User: The target is an archaeal tRNA(adenine(34)) deaminase.

Target sequence: MKKEEEFMLEAIADAKKNKHHFGAVVVKGEKIISKAGKRPVGDPRYHAETQAIMKATKKLKSKHLKDCVLYSTCEPCPMCFYMAWITHIPKIVYGASQKDAIKAGFEEIDVDDKELDKKSGNRIKLVKGVMKKECLELFEK

Starting minibinder: QSRRERAAEAMERAGGNAERRFRAFLRELEVYKRTGNKRAYDRALRRLFDAYDDFSDDYYELIDDLPPAMRRSMERSQMRILAVILAQ

Computed backbone of the complex, before any changes:
Amino acid sequence: MKKEEEFMLEAIADAKKNKHHFGAVVVKGEKIISKAGKRPVGDPRYHAETQAIMKATKKLKSKHLKDCVLYSTCEPCPMCFYMAWITHIPKIVYGASQKDAIKAGFEEIDVDDKELDKKSGNRIKLVKGVMKKECLELFEK
Amino acid sequence: QSRRERAAEAMERAGGNAERRFRAFLRELEVYKRTGNKRAYDRALRRLFDAYDDFSDDYYELIDDLPPAMRRSMERSQMRILAVILAQ
């Protein structure tokens, strides 16, 4: 199993444990720095990615995450993409797409991270579709 | 006792606890398959999840102080347990 798949499985397990439809982890090298973890259920302000990023900056005592990779079970929304961008995360790996989340009934702005990256300086490598089937299963009860 | 020795000992304790919970869960899974007793199964799974999280958190906290062979061993153990958790 590839390392990217193993880290995505960790994001999936974190979501399942906390009964969320979304999970995220931040990785530096081969070390998981943070997981989204427990957060208020049903509060639209608390996304897995933002929680994982905020925890990572605290753990590393740094406002910038230049050597980190964000693993998210779903393509980051504009809020989460911006947080990755402003903290200088150079790579995002995700499973399900924003369109998949919209089809599943989640309220999302229909814009691709590829477009956001293009308009913000092409700073972030995007790897899509990692463990996508398992990530889509999180949208189910 | 050195920092590395303390890290290795802490890691062995966390891995041992996770392994004990894993074996206990597998026993309860077999009981659940025979009897349908979902309550005991759910409790065992929750305890395994908690032990896994502690094991994983300790691993990533201590990773820089662990010998490479131990890192590989702990990652294999983590992935084995995680695969069973996610299959539930």
């Amino acid at each position: 199993m590839k390392k990217e798949e193993e880290f995505m499985l960790e994001a999936i397990a974190d979501a399942k444990k906390n009964k969320h439809h979304f999970g995220a982890v931040v990785v530096k090298g081969e070390k998981i720095i943070s997981k989204a973890g427990k957060r208020p259920v049903g509060d639209p302000r608390y996304h897995a990615e933002t929680q994982a990023i905020m925890k990572a900056t605290k753990k590393l005592k740094s406002k910038h995450l230049k050597d980190c990779v964000l693993y998210s079970t779903c393509e980051p929304c504009p809020m989460c993409f911006y947080m990755a961008w402003i903290t200088h995360i150079p790579k995002i790996v995700y499973g399900a797409s924003q369109k998949d989340a919209i089809k599943a009934g989640f309220e999302e702005i229909d814009v691709d991270d590829k477009e956001l990256d293009k308009k913000s300086g092409n700073r972030i490598k995007l790897v899509k579709g990692v463990m996508k089937k398992e990530c889509l299963e999180l949208f189910e009860k | 006792q050195s920092r590395r020795e303390r890290a290795a000992e802490a890691m062995e304790r966390a891995g041992g606890n996770a392994e004990r919970r894993f074996r206990a869960f597998l026993r309860e899974l077999e009981v659940y398959k025979r009897t349908g007793n979902k309550r005991a199964y759910d409790r065992a799974l929750r305890r395994l999840f908690d032990a896994y999280d502690d094991f994983s958190d300790d691993y990533y906290e201590l990773i820089d102080d662990l010998p490479p062979a131990m890192r590989r061993s702990m990652e294999r153990s983590q992935m084995r347990i995680l695969a069973v958790i996610l299959a539930q």

Model: All structures and binding outcomes here are computed, with no experiments behind them.

User: Does Phe49Asp/Tyr52Lys/Leu82Val/Leu86Ile in the binder strengthen, weaken or preserve binding?

Model: Weakens it greatly, by this estimate, leaving no reliable pose. The original residues touch target Leu9, Glu10, Ala13, Lys16 and Lys17, and no one substitution can be blamed.

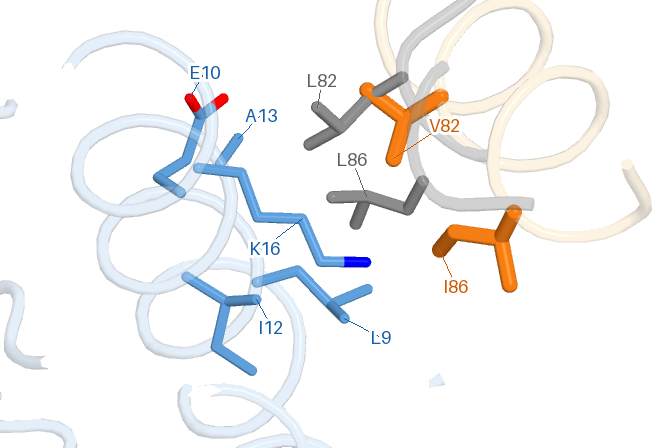
Leu86Ile/Leu82Val overlaid on the starting pose near target Leu9, Ala13 and Lys16, with old side chains gray, new ones orange and target residues blue. These views use one predicted model apiece and draw its polar contacts as dashes; some don't hold up in repeat predictions, and the text doesn't count them.

User: Is Phe49Asp/Ser56Gln/Glu61Asp/Met79Arg likely to make the binder stickier?

Model: No, likely far less sticky, and its placement is uncertain. This step puts at risk Ser56's hydrogen bond to target Lys35, Glu61's salt bridge to target Lys59, and two packing contacts.

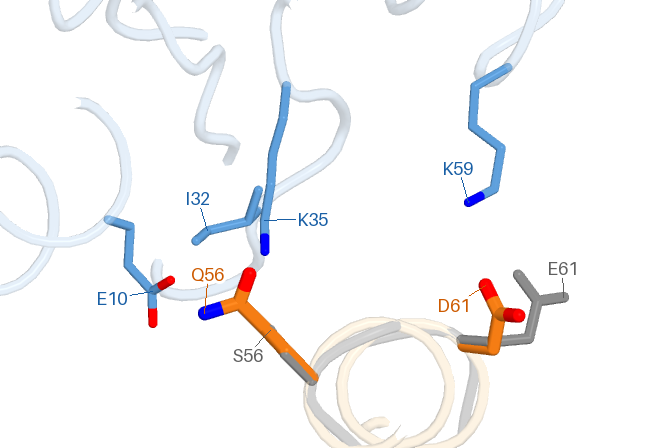
Ser56Gln/Glu61Asp overlaid on the starting pose near target Lys35 and Lys59.

User: I only have budget for improvements. Does Phe49Tyr qualify?

Model: It doesn't; predicted binding plummets, with no dependable pose. Phe49, on the binder's second helix, rests against target Ala13 and Lys17, where an added hydroxyl may not fit.

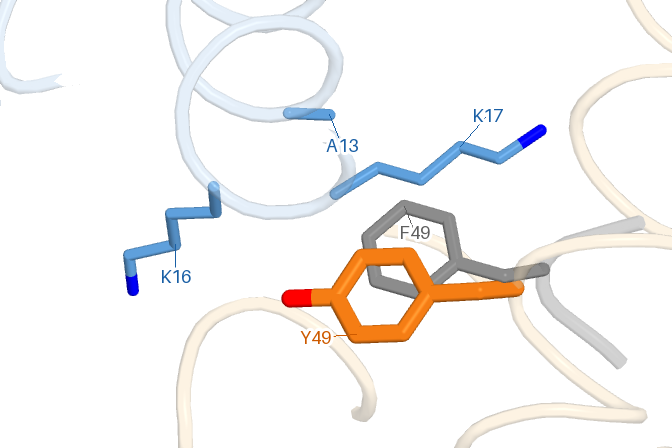
Phe49Tyr beside target Ala13, Lys16 and Lys17.

User: Does Gln1Ser/Phe49Glu/Glu75Arg/Met79Arg bind better or worse than the start?

Model: Neither; it's predicted to be about the same, so the start stays. Both arginines form salt bridges with target Glu6, and Arg75 also with Glu10. That may offset Glu49 keeping target Lys17 but losing Ala13.

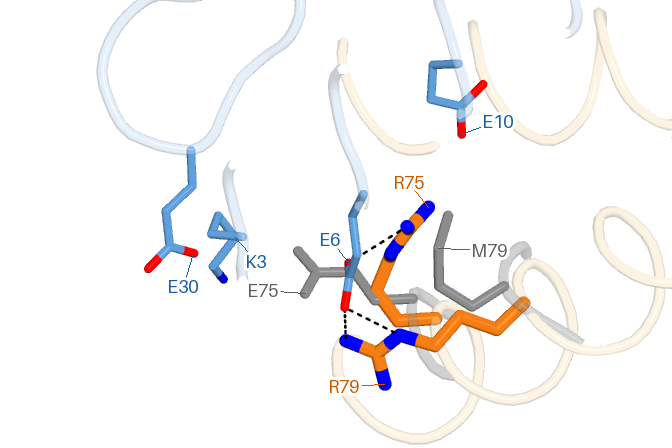
Glu75Arg/Met79Arg near target Lys3, Glu6 and Glu10.

User: What happens to binding if I introduce Gln78Arg?

Model: Predicted binding increases, making this the current lead. Gln78, on the binder's third helix, only grazes target Glu10. The longer, positive arginine forms salt bridges with both Glu6 and Glu10, the likely source of the gain.

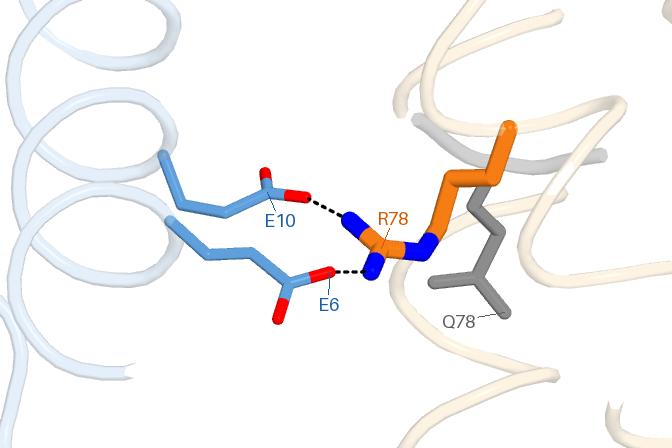
Gln78Arg with target Glu6 and Glu10.

User: Would I regret ordering Arg27Lys/Tyr52His/Asp58Leu/Met79Arg on top of that?

Model: Probably; modelled binding gets worse. His52 loses tyrosine's hydrogen bond and packing with target Glu10. Arg79 pairs with target Glu6 but sits near the positive Lys3. The other two make no lasting contact.

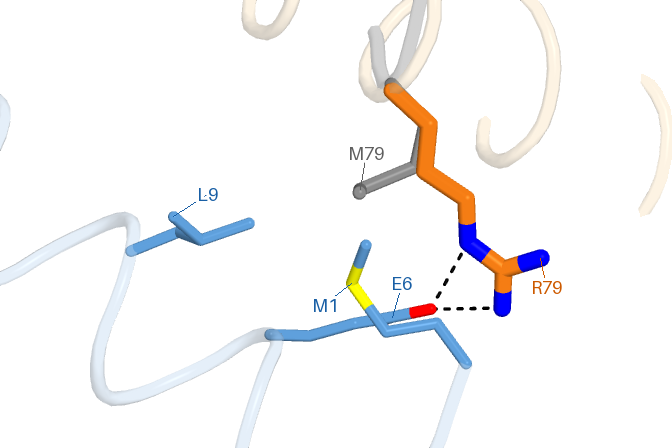
Met79Arg near target Met1, Glu6 and Leu9.

User: What's your estimate for Ser56Asp?

Model: It weakens predicted binding sharply, and no convincing pose emerges. In the current lead, Ser56 hydrogen-bonds to target Glu10 and Lys35. A carboxylate there would plausibly repel Glu10.

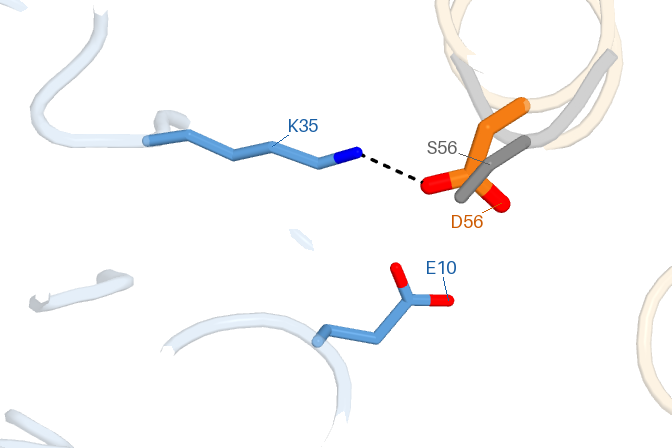
Ser56Asp with target Glu10 and Lys35.

User: Is Asp50Glu/Tyr60Phe/Glu61Ala/Glu75Ser likely to be stickier?

Model: No, likely unchanged, so it isn't kept. Phe60 preserves tyrosine's packing against target Phe7, Glu10, Lys31 and Ile32. Salt bridges to target Lys17 and Lys59 disappear, perhaps balanced by removing Glu75 from beside the negative target Glu6.

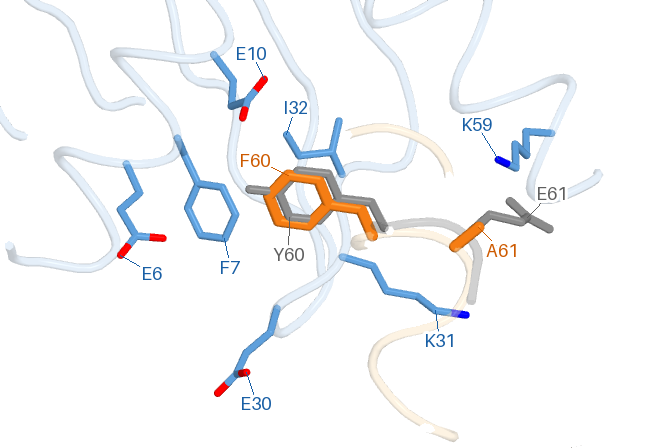
Tyr60Phe/Glu61Ala near target Phe7, Lys31, Ile32 and Lys59.

User: Does Ser56Thr/Tyr60Leu/Arg71Ala/Leu82Lys qualify as an improvement?

Model: It doesn't; computed binding falls steeply and the pose is unresolved. Arg71 and Leu82 only brush the target, so I suspect the branching at position 56 or the lost ring at 60.

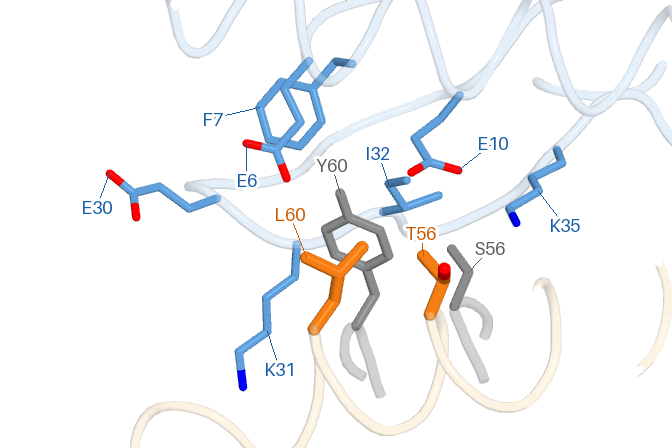
Tyr60Leu/Ser56Thr near target Phe7, Glu10, Ile32 and Lys35.

User: Is Glu75Arg/Ile85Val better or worse than the current lead?

Model: Better; predicted binding improves, and both substitutions carry forward. Arg75 turns repulsion with target Glu6 into a salt bridge and hydrogen-bonds to the target's Met1 backbone, despite nearby Lys3. Position 85 has no steady contact either way, so the charge reversal is the likelier cause.

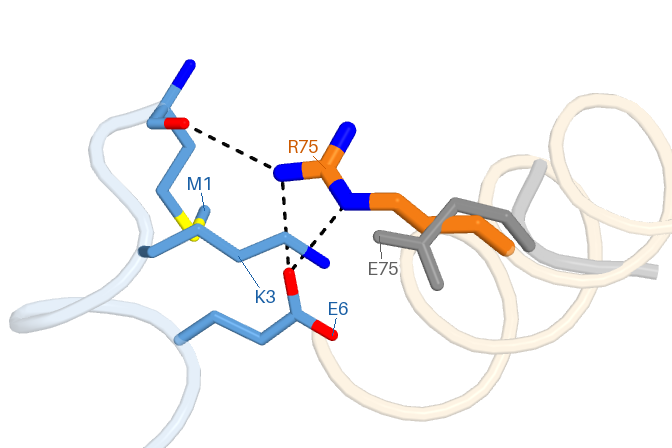
Glu75Arg with target Met1, Lys3 and Glu6.

User: What happens with Tyr60Asp?

Model: Predicted binding decreases greatly. Tyr60 hydrogen-bonds to target Glu6 and lies against Phe7, Glu10, Lys31 and Ile32. Aspartate reaches only the last two, suggesting that a broad ring is needed to span this patch.

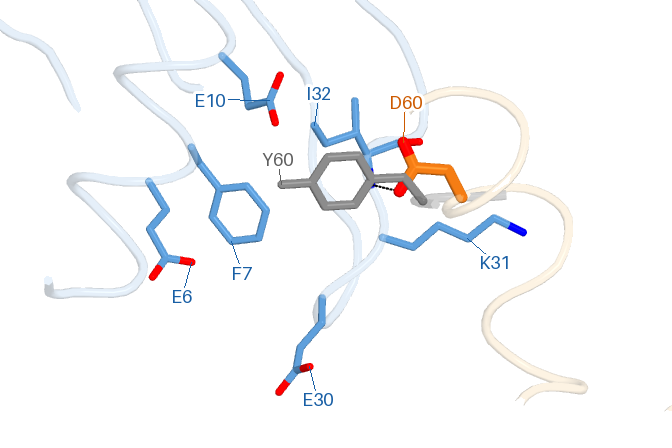
Tyr60Asp near target Glu6, Phe7, Glu10, Lys31 and Ile32.

User: Would I regret Tyr52His alone?

Model: Probably; expected binding gets worse. Tyr52 both hydrogen-bonds to and leans on target Glu10, whereas the shorter histidine hardly reaches it.

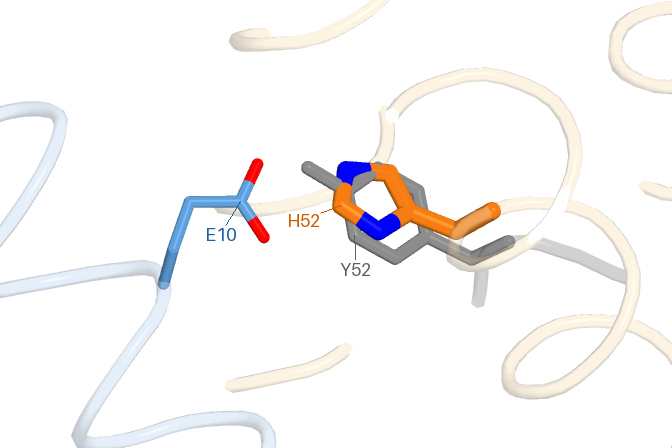
Tyr52His beside target Glu10.

User: Does Tyr52His/Met79Arg strengthen, weaken or preserve binding?

Model: Weakens it greatly, by this estimate. His52 hydrogen-bonds to target Glu10 here but doesn't pack against it, and Arg79 loses methionine's contact with target Glu6. The drop exceeds that of Tyr52His alone, implicating Met79Arg in this background.

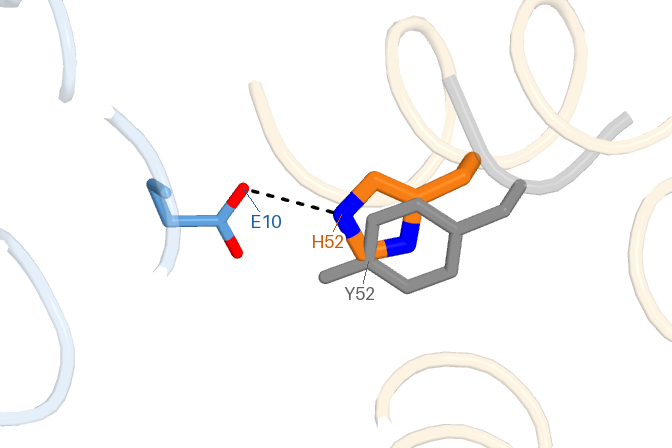
Tyr52His with target Glu10.

User: Is Tyr52Leu/Glu61Asp likely to be stickier?

Model: No, likely less sticky. Leucine has no hydrogen-bonding side chain and loses target Glu10. Asp61, one carbon shorter than glutamate, gives up the salt bridge to target Lys59.

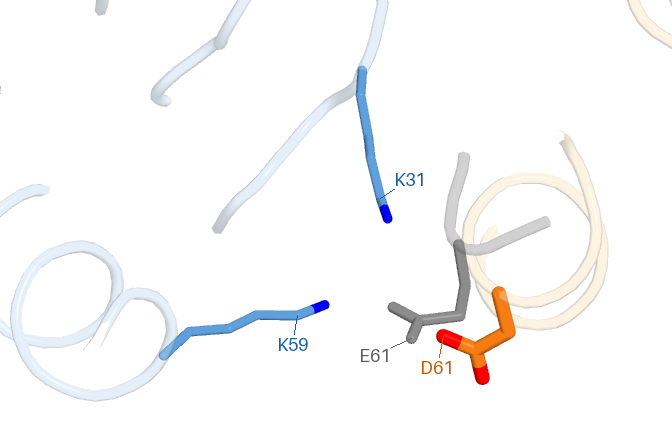
Glu61Asp near target Lys31 and Lys59.

User: Does Phe49Leu/Tyr52His/Asp53Ser/Leu86Ala earn a place in my budget?

Model: It does; predicted binding rises greatly, and this becomes the current lead. Leu49 packs against target Lys16 and Lys17, His52 hydrogen-bonds to target Glu10, and Ala86 sheds side-chain packing but keeps a backbone hydrogen bond to target Lys16. Ser53 gives up salt bridges but escapes repulsion from target Asp14. Smaller residues may let the helices settle better, though none can be credited individually, and Tyr52His alone is unfavorable.

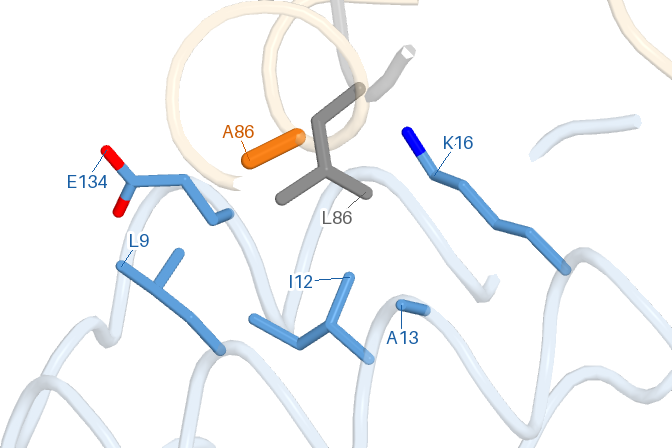
Leu86Ala near target Leu9, Ile12, Ala13 and Lys16.

User: Is Arg46Glu/Asp57Trp/Tyr60Met/Glu61Tyr better or worse than the current lead?

Model: Far worse; modelled binding drops. Met60 loses target Glu6, Phe7 and Glu10, and the salt bridges from positions 57 and 61 to target Lys35 and Lys59 vanish. Trp57's new packing along the target strand apparently can't compensate.

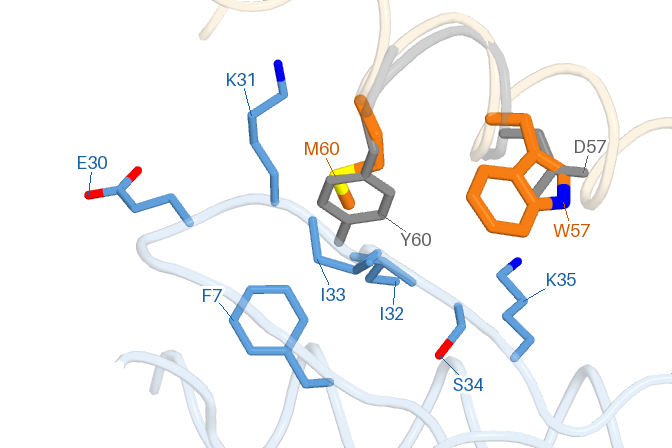
Tyr60Met/Asp57Trp near target Phe7, Lys31, Ile32, Ser34 and Lys35.

User: What happens with Arg46Ala/Asp57Ala/Arg78Ala/Leu82Phe?

Model: Predicted binding collapses, leaving no trustworthy pose. Alanines cannot make the salt bridges of Asp57 to target Lys35 or Arg78 to target Glu6 and Glu10. Phe82 might also crowd target Leu9.

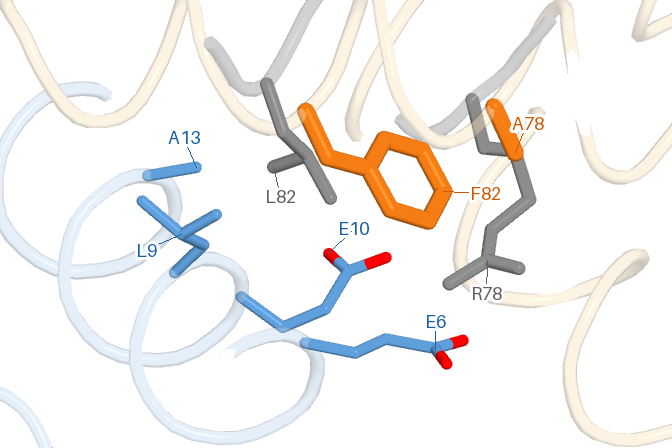
Leu82Phe/Arg78Ala overlaid on the current lead's pose near target Glu6, Leu9 and Glu10.

User: Would I regret ordering Ser56Glu?

Model: Probably; predicted binding gets much worse. Glu56 pairs with target Lys35 but brings negative charge beside target Glu10. The binder's His52 and Asp57 also lose their bonds to Glu10 and Lys35, respectively.

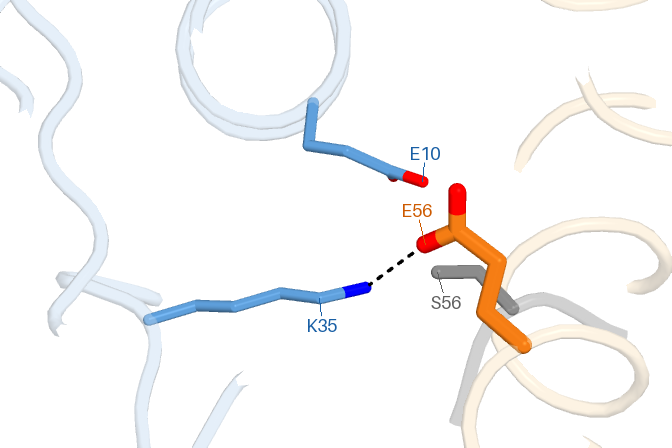
Ser56Glu with target Glu10 and Lys35.

User: Which design is best overall, and what does this target want?

Model: The best carries Phe49Leu/Tyr52His/Asp53Ser/Glu75Arg/Gln78Arg/Ile85Val/Leu86Ala, with a confidently modelled interface and far better predicted binding than the start.

Final sequence: QSRRERAAEAMERAGGNAERRFRAFLRELEVYKRTGNKRAYDRALRRLLDAHSDFSDDYYELIDDLPPAMRRSMRRSRMRILAVVAAQ

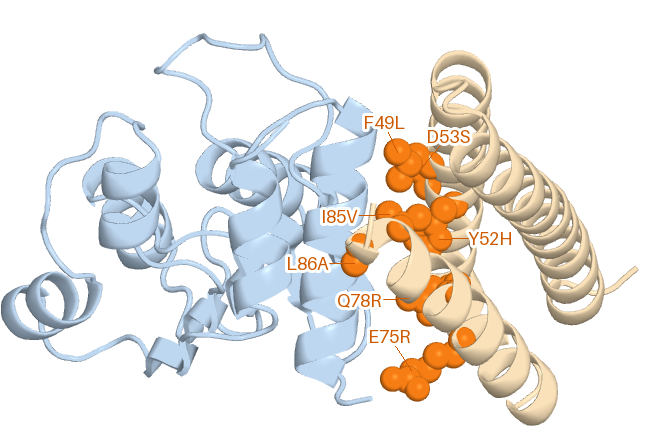
The final complex, with the target pale blue, the binder pale orange and substituted side chains as orange spheres.

The predictions favor arginines at binder positions 75 and 78, facing the target's acidic Glu6 and Glu10, an aromatic ring at 60 over target Phe7, Lys31 and Ile32, and a small, neutral serine at 56 between target Glu10 and Lys35. Position 52 appears to need a hydrogen bond to target Glu10, with histidine favored only alongside Leu49, Ser53 and Ala86. The best design also keeps acids at 50, 57, 61 and 64 against target lysines, and nonpolar Met79 and Leu82 along the target helix.

They argue against acidic or larger residues at 56, losing the ring at 60, tyrosine at 49, and adding Arg79 once Arg75 and Arg78 are in place.